Design review of a minibinder against a MarR-type helix-turn-helix protein

The starting design was a 68-residue minibinder with three helices, all touching the target, an HTH marR-type domain-containing protein from Nocardiaceae. Nothing here was measured in an experiment: the structures and the effects on binding are computational predictions.

Target sequence: MPDNSPDLLFELLNDFFTQLLSAGESESMDNLIELDLTFSQVRMLFALGQHGEPLPINEVAERLRLSVAAAGRNVDQLVKLGLVVRREDERDRRVKRVSLSEAGHKVTNQHIDCKRDQLRRFAWRVPESERTRLIEALQPILAGESLRELNQEIFG

Starting binder sequence: MSEMEIIEEMYDMARREYKELKKSGNNSPENKRILRELKQQMISLSFEAIMISDDDDEDDFYDLWLLF

The two are predicted to dock like this:
Amino acid sequence: MPDNSPDLLFELLNDFFTQLLSAGESESMDNLIELDLTFSQVRMLFALGQHGEPLPINEVAERLRLSVAAAGRNVDQLVKLGLVVRREDERDRRVKRVSLSEAGHKVTNQHIDCKRDQLRRFAWRVPESERTRLIEALQPILAGESLRELNQEIFG
Amino acid sequence: MSEMEIIEEMYDMARREYKELKKSGNNSPENKRILRELKQQMISLSFEAIMISDDDDEDDFYDLWLLF
Repeated sequence: MPDNSPDLLFELLNDFFTQLLSAGESESMDNLIELDLTFSQVRMLFALGQHGEPLPINEVAERLRLSVAAAGRNVDQLVKLGLVVRREDERDRRVKRVSLSEAGHKVTNQHIDCKRDQLRRFAWRVPESERTRLIEALQPILAGESLRELNQEIFG
Repeated sequence: MSEMEIIEEMYDMARREYKELKKSGNNSPENKRILRELKQQMISLSFEAIMISDDDDEDDFYDLWLLF
């Protein structure tokens, strides 16, 4: 019986994305590494970029599964580096909100664009028969059939 | 230690090793291989962190794995 276990699928996906996203010149990753950020700080930087609007620090902590104290320390470092801005809420000065600075957006957007280009190049280079099979496999997953069943099992 | 804390520690160790080896200026094929492996490790750990993150809101479900 062929091996189609979930563990094998996870390993294959991990290997695929690891090789794909590390391929080519990774100047954007070198630039990110030169910022000397901890993993938590990298996660915070990209989460703020994806959300797009200022967030209270306690909500940032919740989304990243950090204590409020740890989130505060990460914010302090990112503000020091000029990548994040902290502002008092206009209605309640005791509430602090955080968002990316212009420099923070530039860093995150450049990195995201680089990774999207790597995916685009893969799509153009993969042999046609394998591309067809990938498209056929991904379309029903993205339509939510498998993801809907998983959500029901976890949250049901 | 939580699963996320373990991933964070391993990532930060790989990052520090990468910086030290890159700073050495050694461009040998072996060093280039090690640098590539460290980068791959950091990407793999980022993927694992994304996969274990709890996303309770479908409106926040985007290409999060592309963040790294």

The binder's first helix ran along the target from D30 to S40, making salt bridges to the acids D30 and D36 and hydrogen bonds to the backbone of L37 and F39. The second helix made mostly nonpolar contacts, including with the target's L21, M29, I33 and F39. The third reached the target's F17, F46 and Q50. Each variant changed binder residues in the working design, the best design so far, and was compared with it.

The first variant combined D12→L and R15→L in the first helix. D12 had rested against the target's T38 and hydrogen-bonded to the backbone of F39, while R15 had formed a salt bridge with the target's D36 and bonded to the backbone of L37. Computed binding went down sharply, and the changes were dropped. The binder could no longer be placed reliably on the target. Leucine side chains cannot make those polar bonds, a plausible cause, though this variant did not separate the two positions.

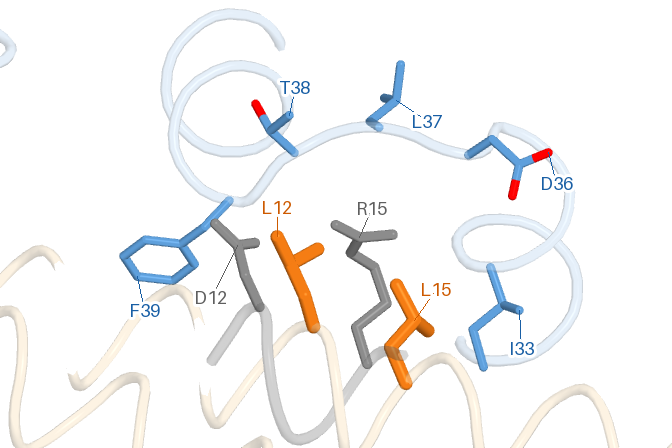
D12→L and R15→L, with old side chains in gray, new ones in orange, and the target's I33, D36, L37, T38 and F39 in blue. Here and below, any dashes link polar atoms that lie close in one sampled model; only those that persist from model to model count as bonds in the text.

I52→L altered a second-helix residue that had no consistent contact with the target. Predicted binding stayed about level, so the starting design remained the working design. L52 made a backbone hydrogen bond with the target's R65, but it brought no evident benefit.

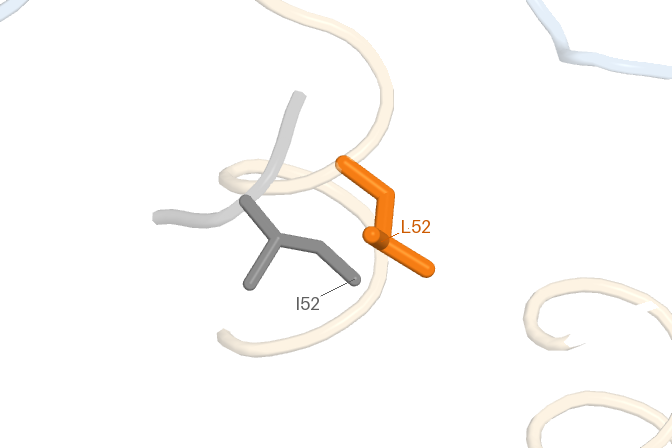
I52→L, with no target residue near enough to be drawn.

M4→F and L67→F came together, at opposite ends of the chain. M4 had grazed the target's R43, and L67 had lain against its F46. The pair was predicted neither to strengthen nor to weaken binding and was not kept. F4 settled against the target's F39 and R43, while F67 met R43 and made a backbone hydrogen bond with K115. The binder's S46 lost touch with the target's F39, so gains and losses may have cancelled.

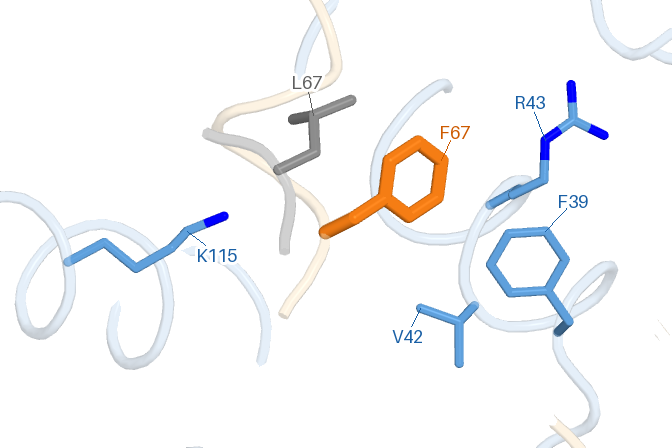
L67→F near the target's F39, V42, R43 and K115, with the old binder overlaid on the new pose.

The next variant paired E48→V in the second helix with L66→I in the third. E48 had no lasting partner, and L66 only brushed the target's K115. There was no appreciable predicted gain or loss, and neither change was retained. V48 remained unengaged, while I66 leaned on the target's F46, a nonpolar contact that apparently added little.

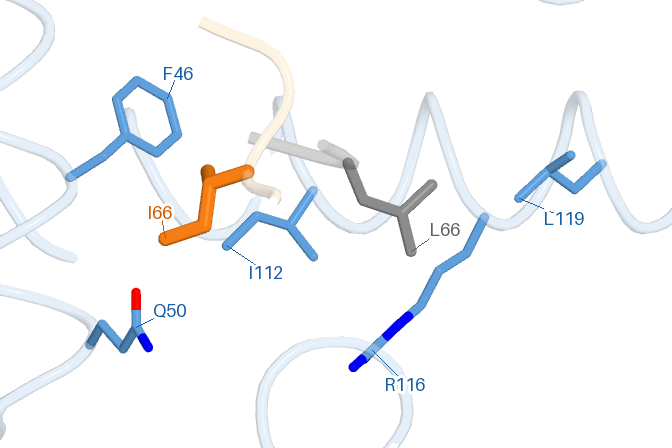
L66→I beside the target's F46, Q50, I112, R116 and L119.

D56→T replaced an acid in the loop between the second and third helices, where it had no regular target contact. Computed binding held steady, leaving the working design as it was. T56 touched and hydrogen-bonded to the target's R65. Such a bond may do little more than replace one to water.

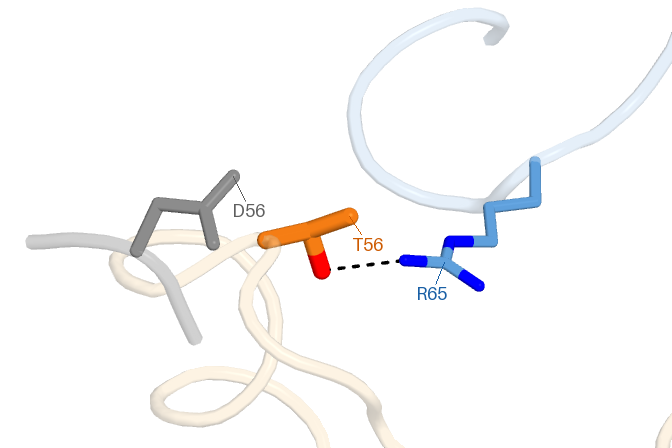
D56→T and the target's R65, with the old binder overlaid on the new pose.

Y62→F removed the hydroxyl from a third-helix ring that lay against the target's Q50. The variant was expected to bind about as well as the working design and was set aside. F62 kept the contact, which suggests that the ring was sufficient for it.

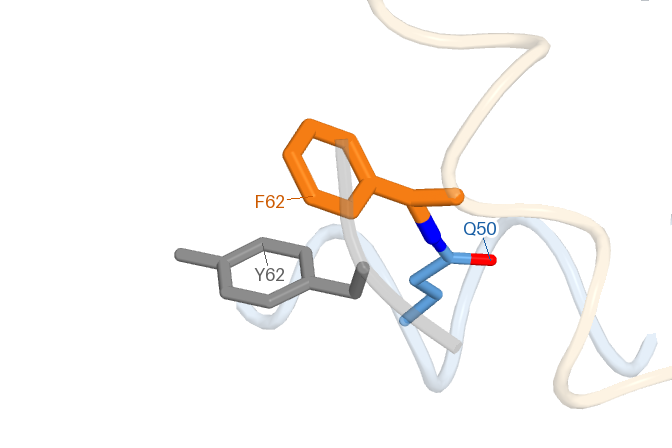
Y62→F next to the target's Q50.

R15→A cut back the arginine that had paired with the target's D36 and bonded to the backbone of L37. Predicted binding was essentially unchanged, and arginine stayed in the working design. A15 lost both bonds and only skimmed the target's I33. The arginine therefore looked dispensable, which points to D12→L as the likelier cause of the earlier large loss, although leucine at position 15 was never tried alone.

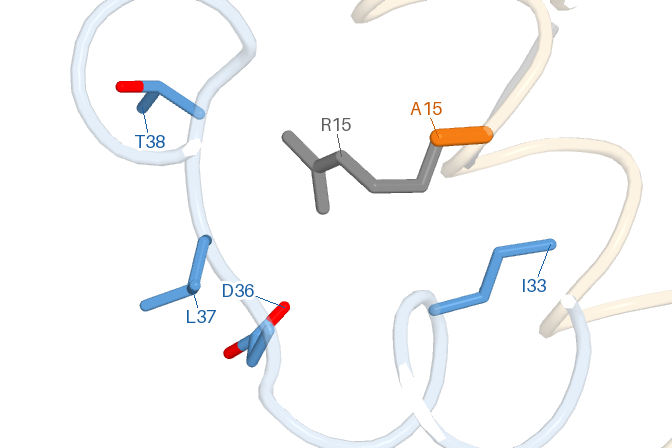
R15→A with the target's I33, D36, L37 and T38.

D60→K reversed a charge in the third helix, where the aspartate had been in marginal contact with the target's R63. Computed binding hardly moved, and the change was left out. K60 found no stable partner, consistent with a position at the fringe of the interface.

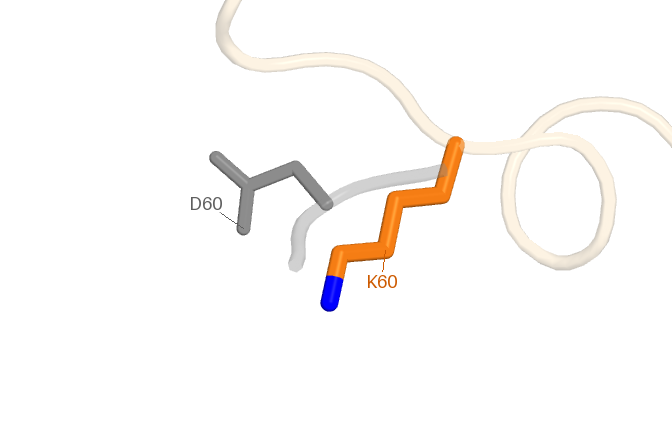
D60→K, with the old binder overlaid on the new pose and no target residue within drawing range.

L45→F enlarged a second-helix residue that just reached the target's F39. The prediction was again neutral, and leucine was retained. F45 made no sustained contact, so the extra nonpolar surface seems to have gone unused.

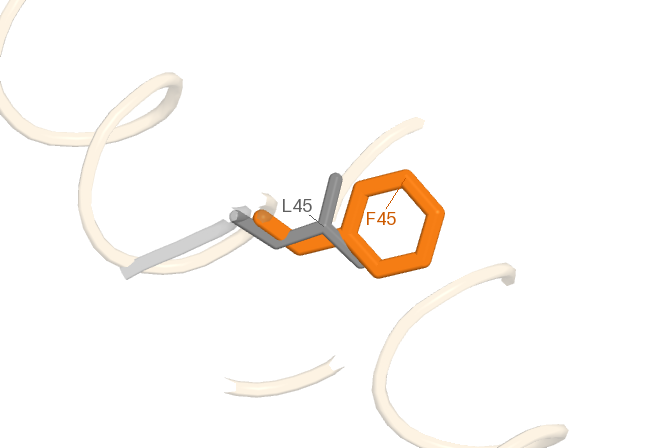
L45→F, with no target residue close enough to show.

E8→Y and Y18→R were made together in the first helix. E8 had touched the target's F39 and hydrogen-bonded to S40, while Y18 had bonded to the target's D30 and rested on I33. This variant was predicted to weaken binding and was discarded. Y8 lay against the target's F39 and R43, bonding to the latter, and R18 formed a salt bridge with the target's E34. The binder's K22 also switched from D30 to E34, its R15 lost the bond to the target's L37, and its K39 left the target's M29. Disruption of the polar network around D30 may explain the loss, but neither change was isolated.

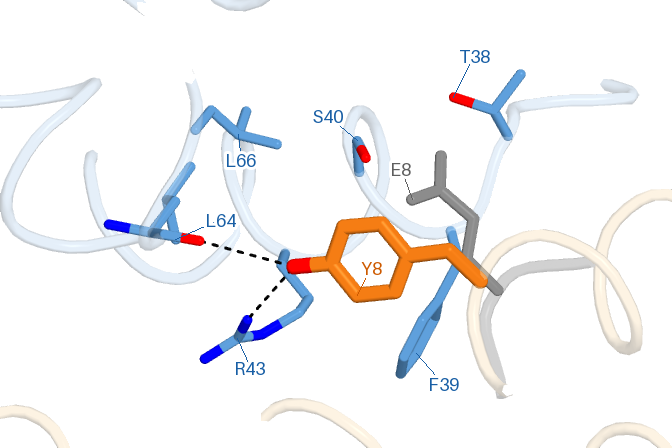
E8→Y among the target's T38, F39, S40, R43, L64 and L66.

E8→Q removed the charge from that same glutamate beside the target's F39 and S40. Computed binding remained about the same, and the change was not adopted. Q8 kept the F39 contact without the bond to S40, so that bond appeared inessential in this pose.

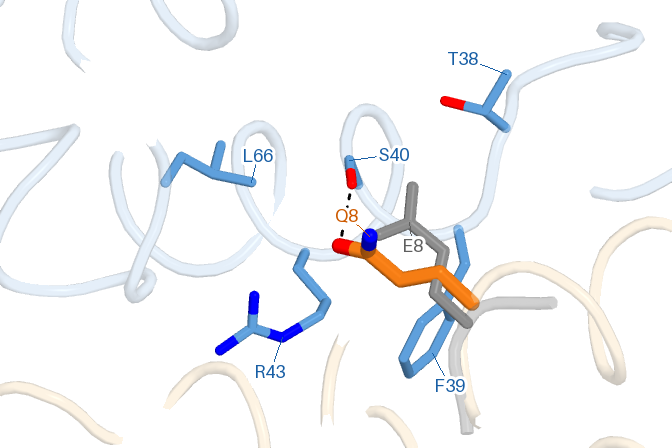
E8→Q with the target's T38, F39, S40, R43 and L66.

L45→F was then combined with E48→A. The leucine had made only glancing contact with the target's F39, and the glutamate had no steady partner. The result was expected to be neither a stronger nor a weaker binder, and the starting design stayed in place. Neither new residue engaged the target consistently, in keeping with the earlier variants at these positions.

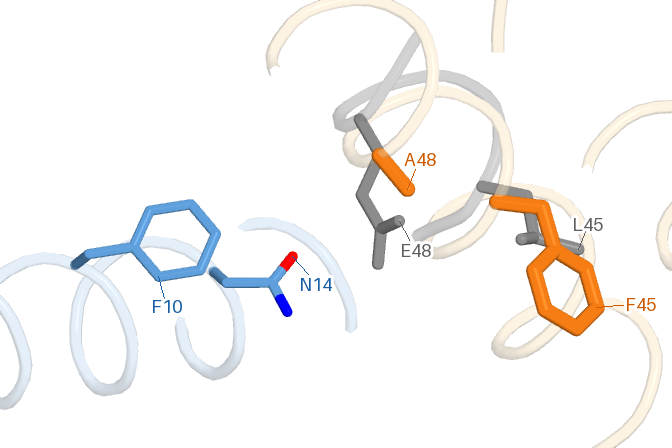
L45→F and E48→A with the target's F10 and N14.

F68→T put a small polar residue at the binder's C-terminus, where phenylalanine had only loosely met the target's L21, H111 and K115. Computed binding went up, and this variant became the working design. T68 sat against the target's L21 and made a backbone hydrogen bond with K115. The binder also shifted, bringing its M4 against the target's R65, its E8 against S40 and its W65 against K115, while its F47 left the target's F10. Removing a bulky, poorly seated ring probably let the binder settle more closely.

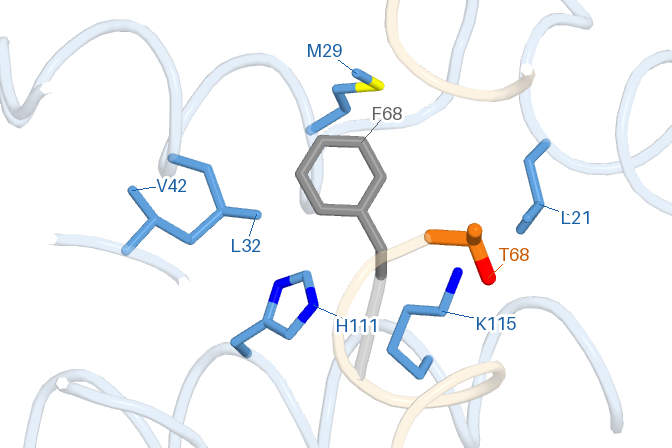
F68→T among the target's L21, M29, L32, V42, H111 and K115.

I52→R was made on this new background, in which I52 had a backbone hydrogen bond with the target's R65. The outcome was a predicted loss, so isoleucine stayed. R52 held no regular contact, and the binder moved, pulling its M4 off the target's R43 and R65 and loosening its E8 from S40. Since leucine had been tolerated earlier, a positive charge near the target's arginines was the likely problem.

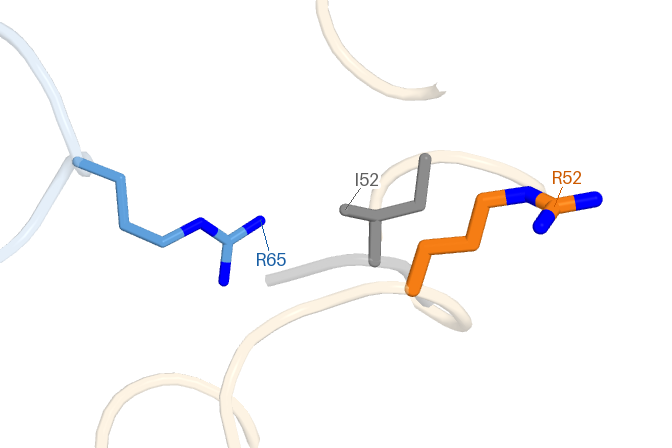
I52→R near the target's R65.

I43→L and A49→V both altered the nonpolar face of the second helix. I43 had nestled among the target's L21, S22 and M29, and A49 had touched its F39. The variant was expected to be a weaker binder and was rejected. L43 traded those partners for the target's T18, while V49 kept F39 and also reached the target's R43. Leucine may have fitted less well than isoleucine, or valine may have crowded its site.

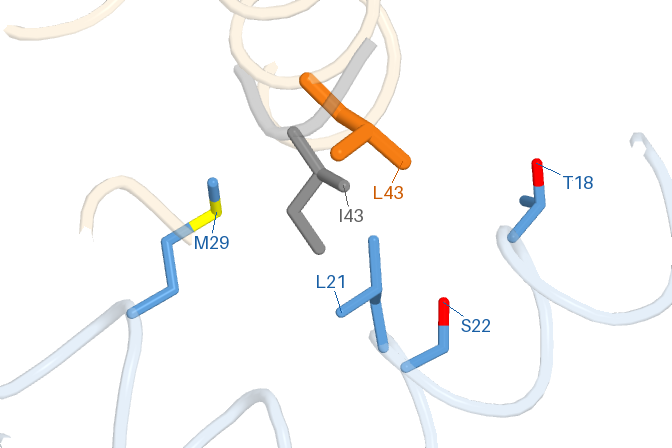
I43→L with the target's T18, L21, S22 and M29.

M42→R in the second helix was paired with S53→M in the following loop. M42 had lain against the target's M29 and I33, and S53 had lightly touched its R43, R63 and R65. A large loss was predicted, and neither change was kept. R42 retained only I33, and M53 had no steady partner. The binder shifted, making new contacts with the target's E34, D36 and T38, but its M4 lost the target's R43 and R65 and its E8 loosened from S40. A charge on a nonpolar patch and extra bulk in the loop are both plausible causes.

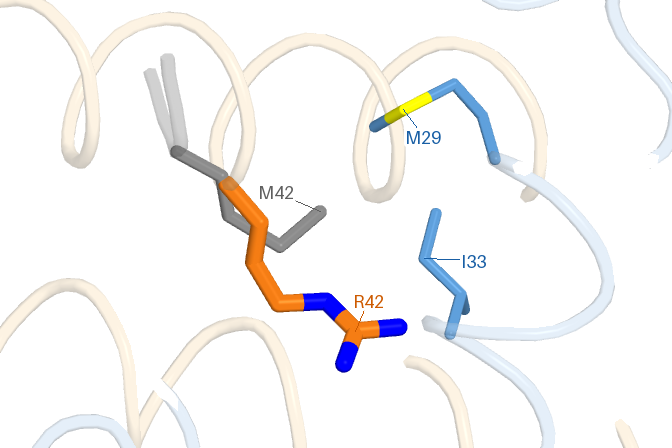
M42→R beside the target's M29 and I33.

Y18→F and T68→Y followed. Y18 had bonded to the target's D30 and touched I33, while T68 had contacted the target's L21 and made a backbone bond with K115. Computed binding went down, and the working design stood. F18 still touched D30 and I33 but lacked the hydrogen bond. Y68 made backbone bonds with the target's H111 and K115 but left L21. As the pose moved, the binder's I7 gained the target's F39, its M4 lost R65, and its E8 lost close contact with S40 and a salt bridge to R43. Restoring a terminal ring may have undone the closer seating, though the missing hydroxyl at position 18 could also have mattered.

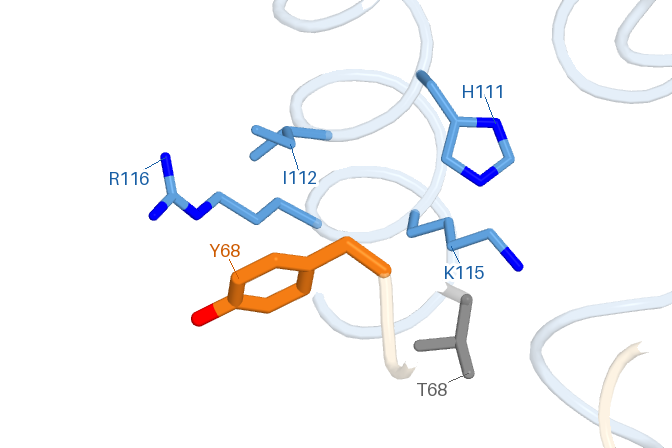
T68→Y near the target's H111, I112, K115 and R116, with the old binder overlaid on the new pose.

R15→K was combined with D59→N in the third helix. R15 had held its salt bridge to the target's D36 and its bond to the backbone of L37, and D59 had touched the target's Q50. The pair was predicted to strengthen binding, and both changes joined F68→T in the working design. K15 kept the L37 bond and lay against the target's I33, giving up the salt bridge, while N59 had no consistent contact. Lysine may fit this spot better, but alanine there had been neutral, and the contacts did not reveal which change produced the gain.

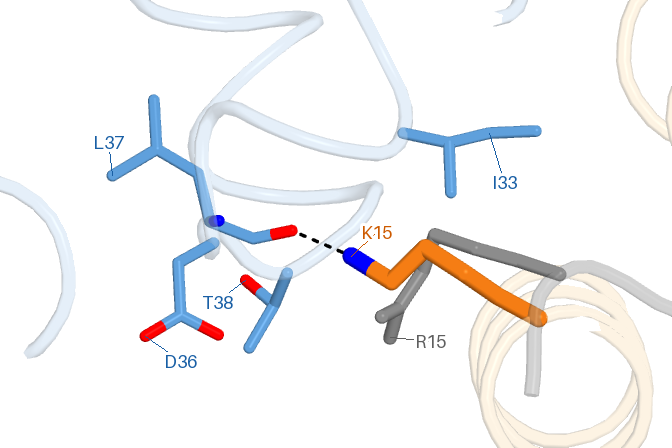
R15→K with the target's I33, D36, L37 and T38.

M4→Q and S53→L were made together. M4 had rested on the target's R43 and R65, and S53 had grazed those arginines and R63. Computed binding fell steeply, and the changes were dropped. Q4 scarcely reached R43, and L53 found no stable partner. The binder's E8 loosened from the target's S40, and its I52 and D63 lost their bonds to R65 and Q50, respectively. New contacts with the target's E25 and V42 evidently did not compensate. Both variants with a larger, nonpolar residue at position 53 fared badly, which casts suspicion on that site, but losing the methionine's contacts could also explain this result.

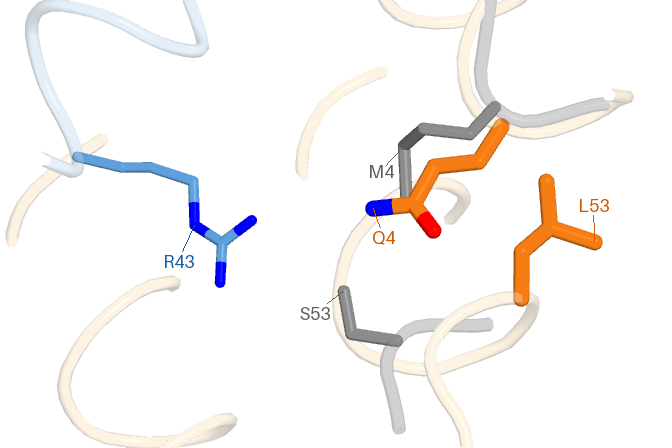
M4→Q and S53→L with the target's R43, the old binder overlaid on the new pose.

The best design overall carried R15→K, D59→N and F68→T. Its interface was modelled with confidence, and it was expected to be a much stronger binder than the starting design.

Final binder sequence: MSEMEIIEEMYDMAKREYKELKKSGNNSPENKRILRELKQQMISLSFEAIMISDDDDENDFYDLWLLT

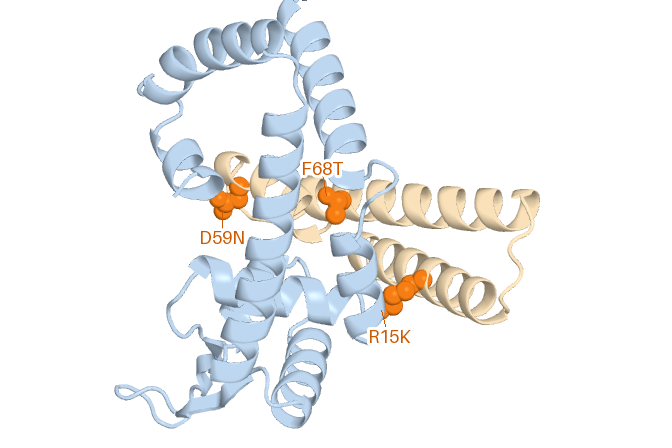
The final complex, with the target in pale blue, the binder in pale orange, and the side chains from R15→K, D59→N and F68→T as orange spheres.

The predictions favored a first helix that answers the target's polar groups. In the best design, the binder's D12 and K15 bonded to the target backbone at F39 and L37, its Y18 and K22 engaged D30, and its K19 paired with D36. Nearer the N-terminus, the binder's E8 met the target's S40 and R43, and a large nonpolar residue at position 4 lay against R43 and R65. On the second helix, the predictions favored nonpolar M42 and I43 over the patch around the target's M29, with small residues at 46 and 49 beside F39. At the C-terminus, binder residues 65 to 67 supplied bulky nonpolar contacts, while position 68 did best with threonine, the only single change to give a predicted gain.

The predictions argued against arginine at binder position 52 and an aromatic ring at 68. Less certainly, because the evidence came from paired changes, they also argued against replacing D12 or Y18, putting a charge at 42 or a polar residue at 4, reshaping 43 and 49, or enlarging S53. The changes tried at 45, 48, 56, 60 and 62 made little difference, and an added local contact was often not enough to raise computed binding.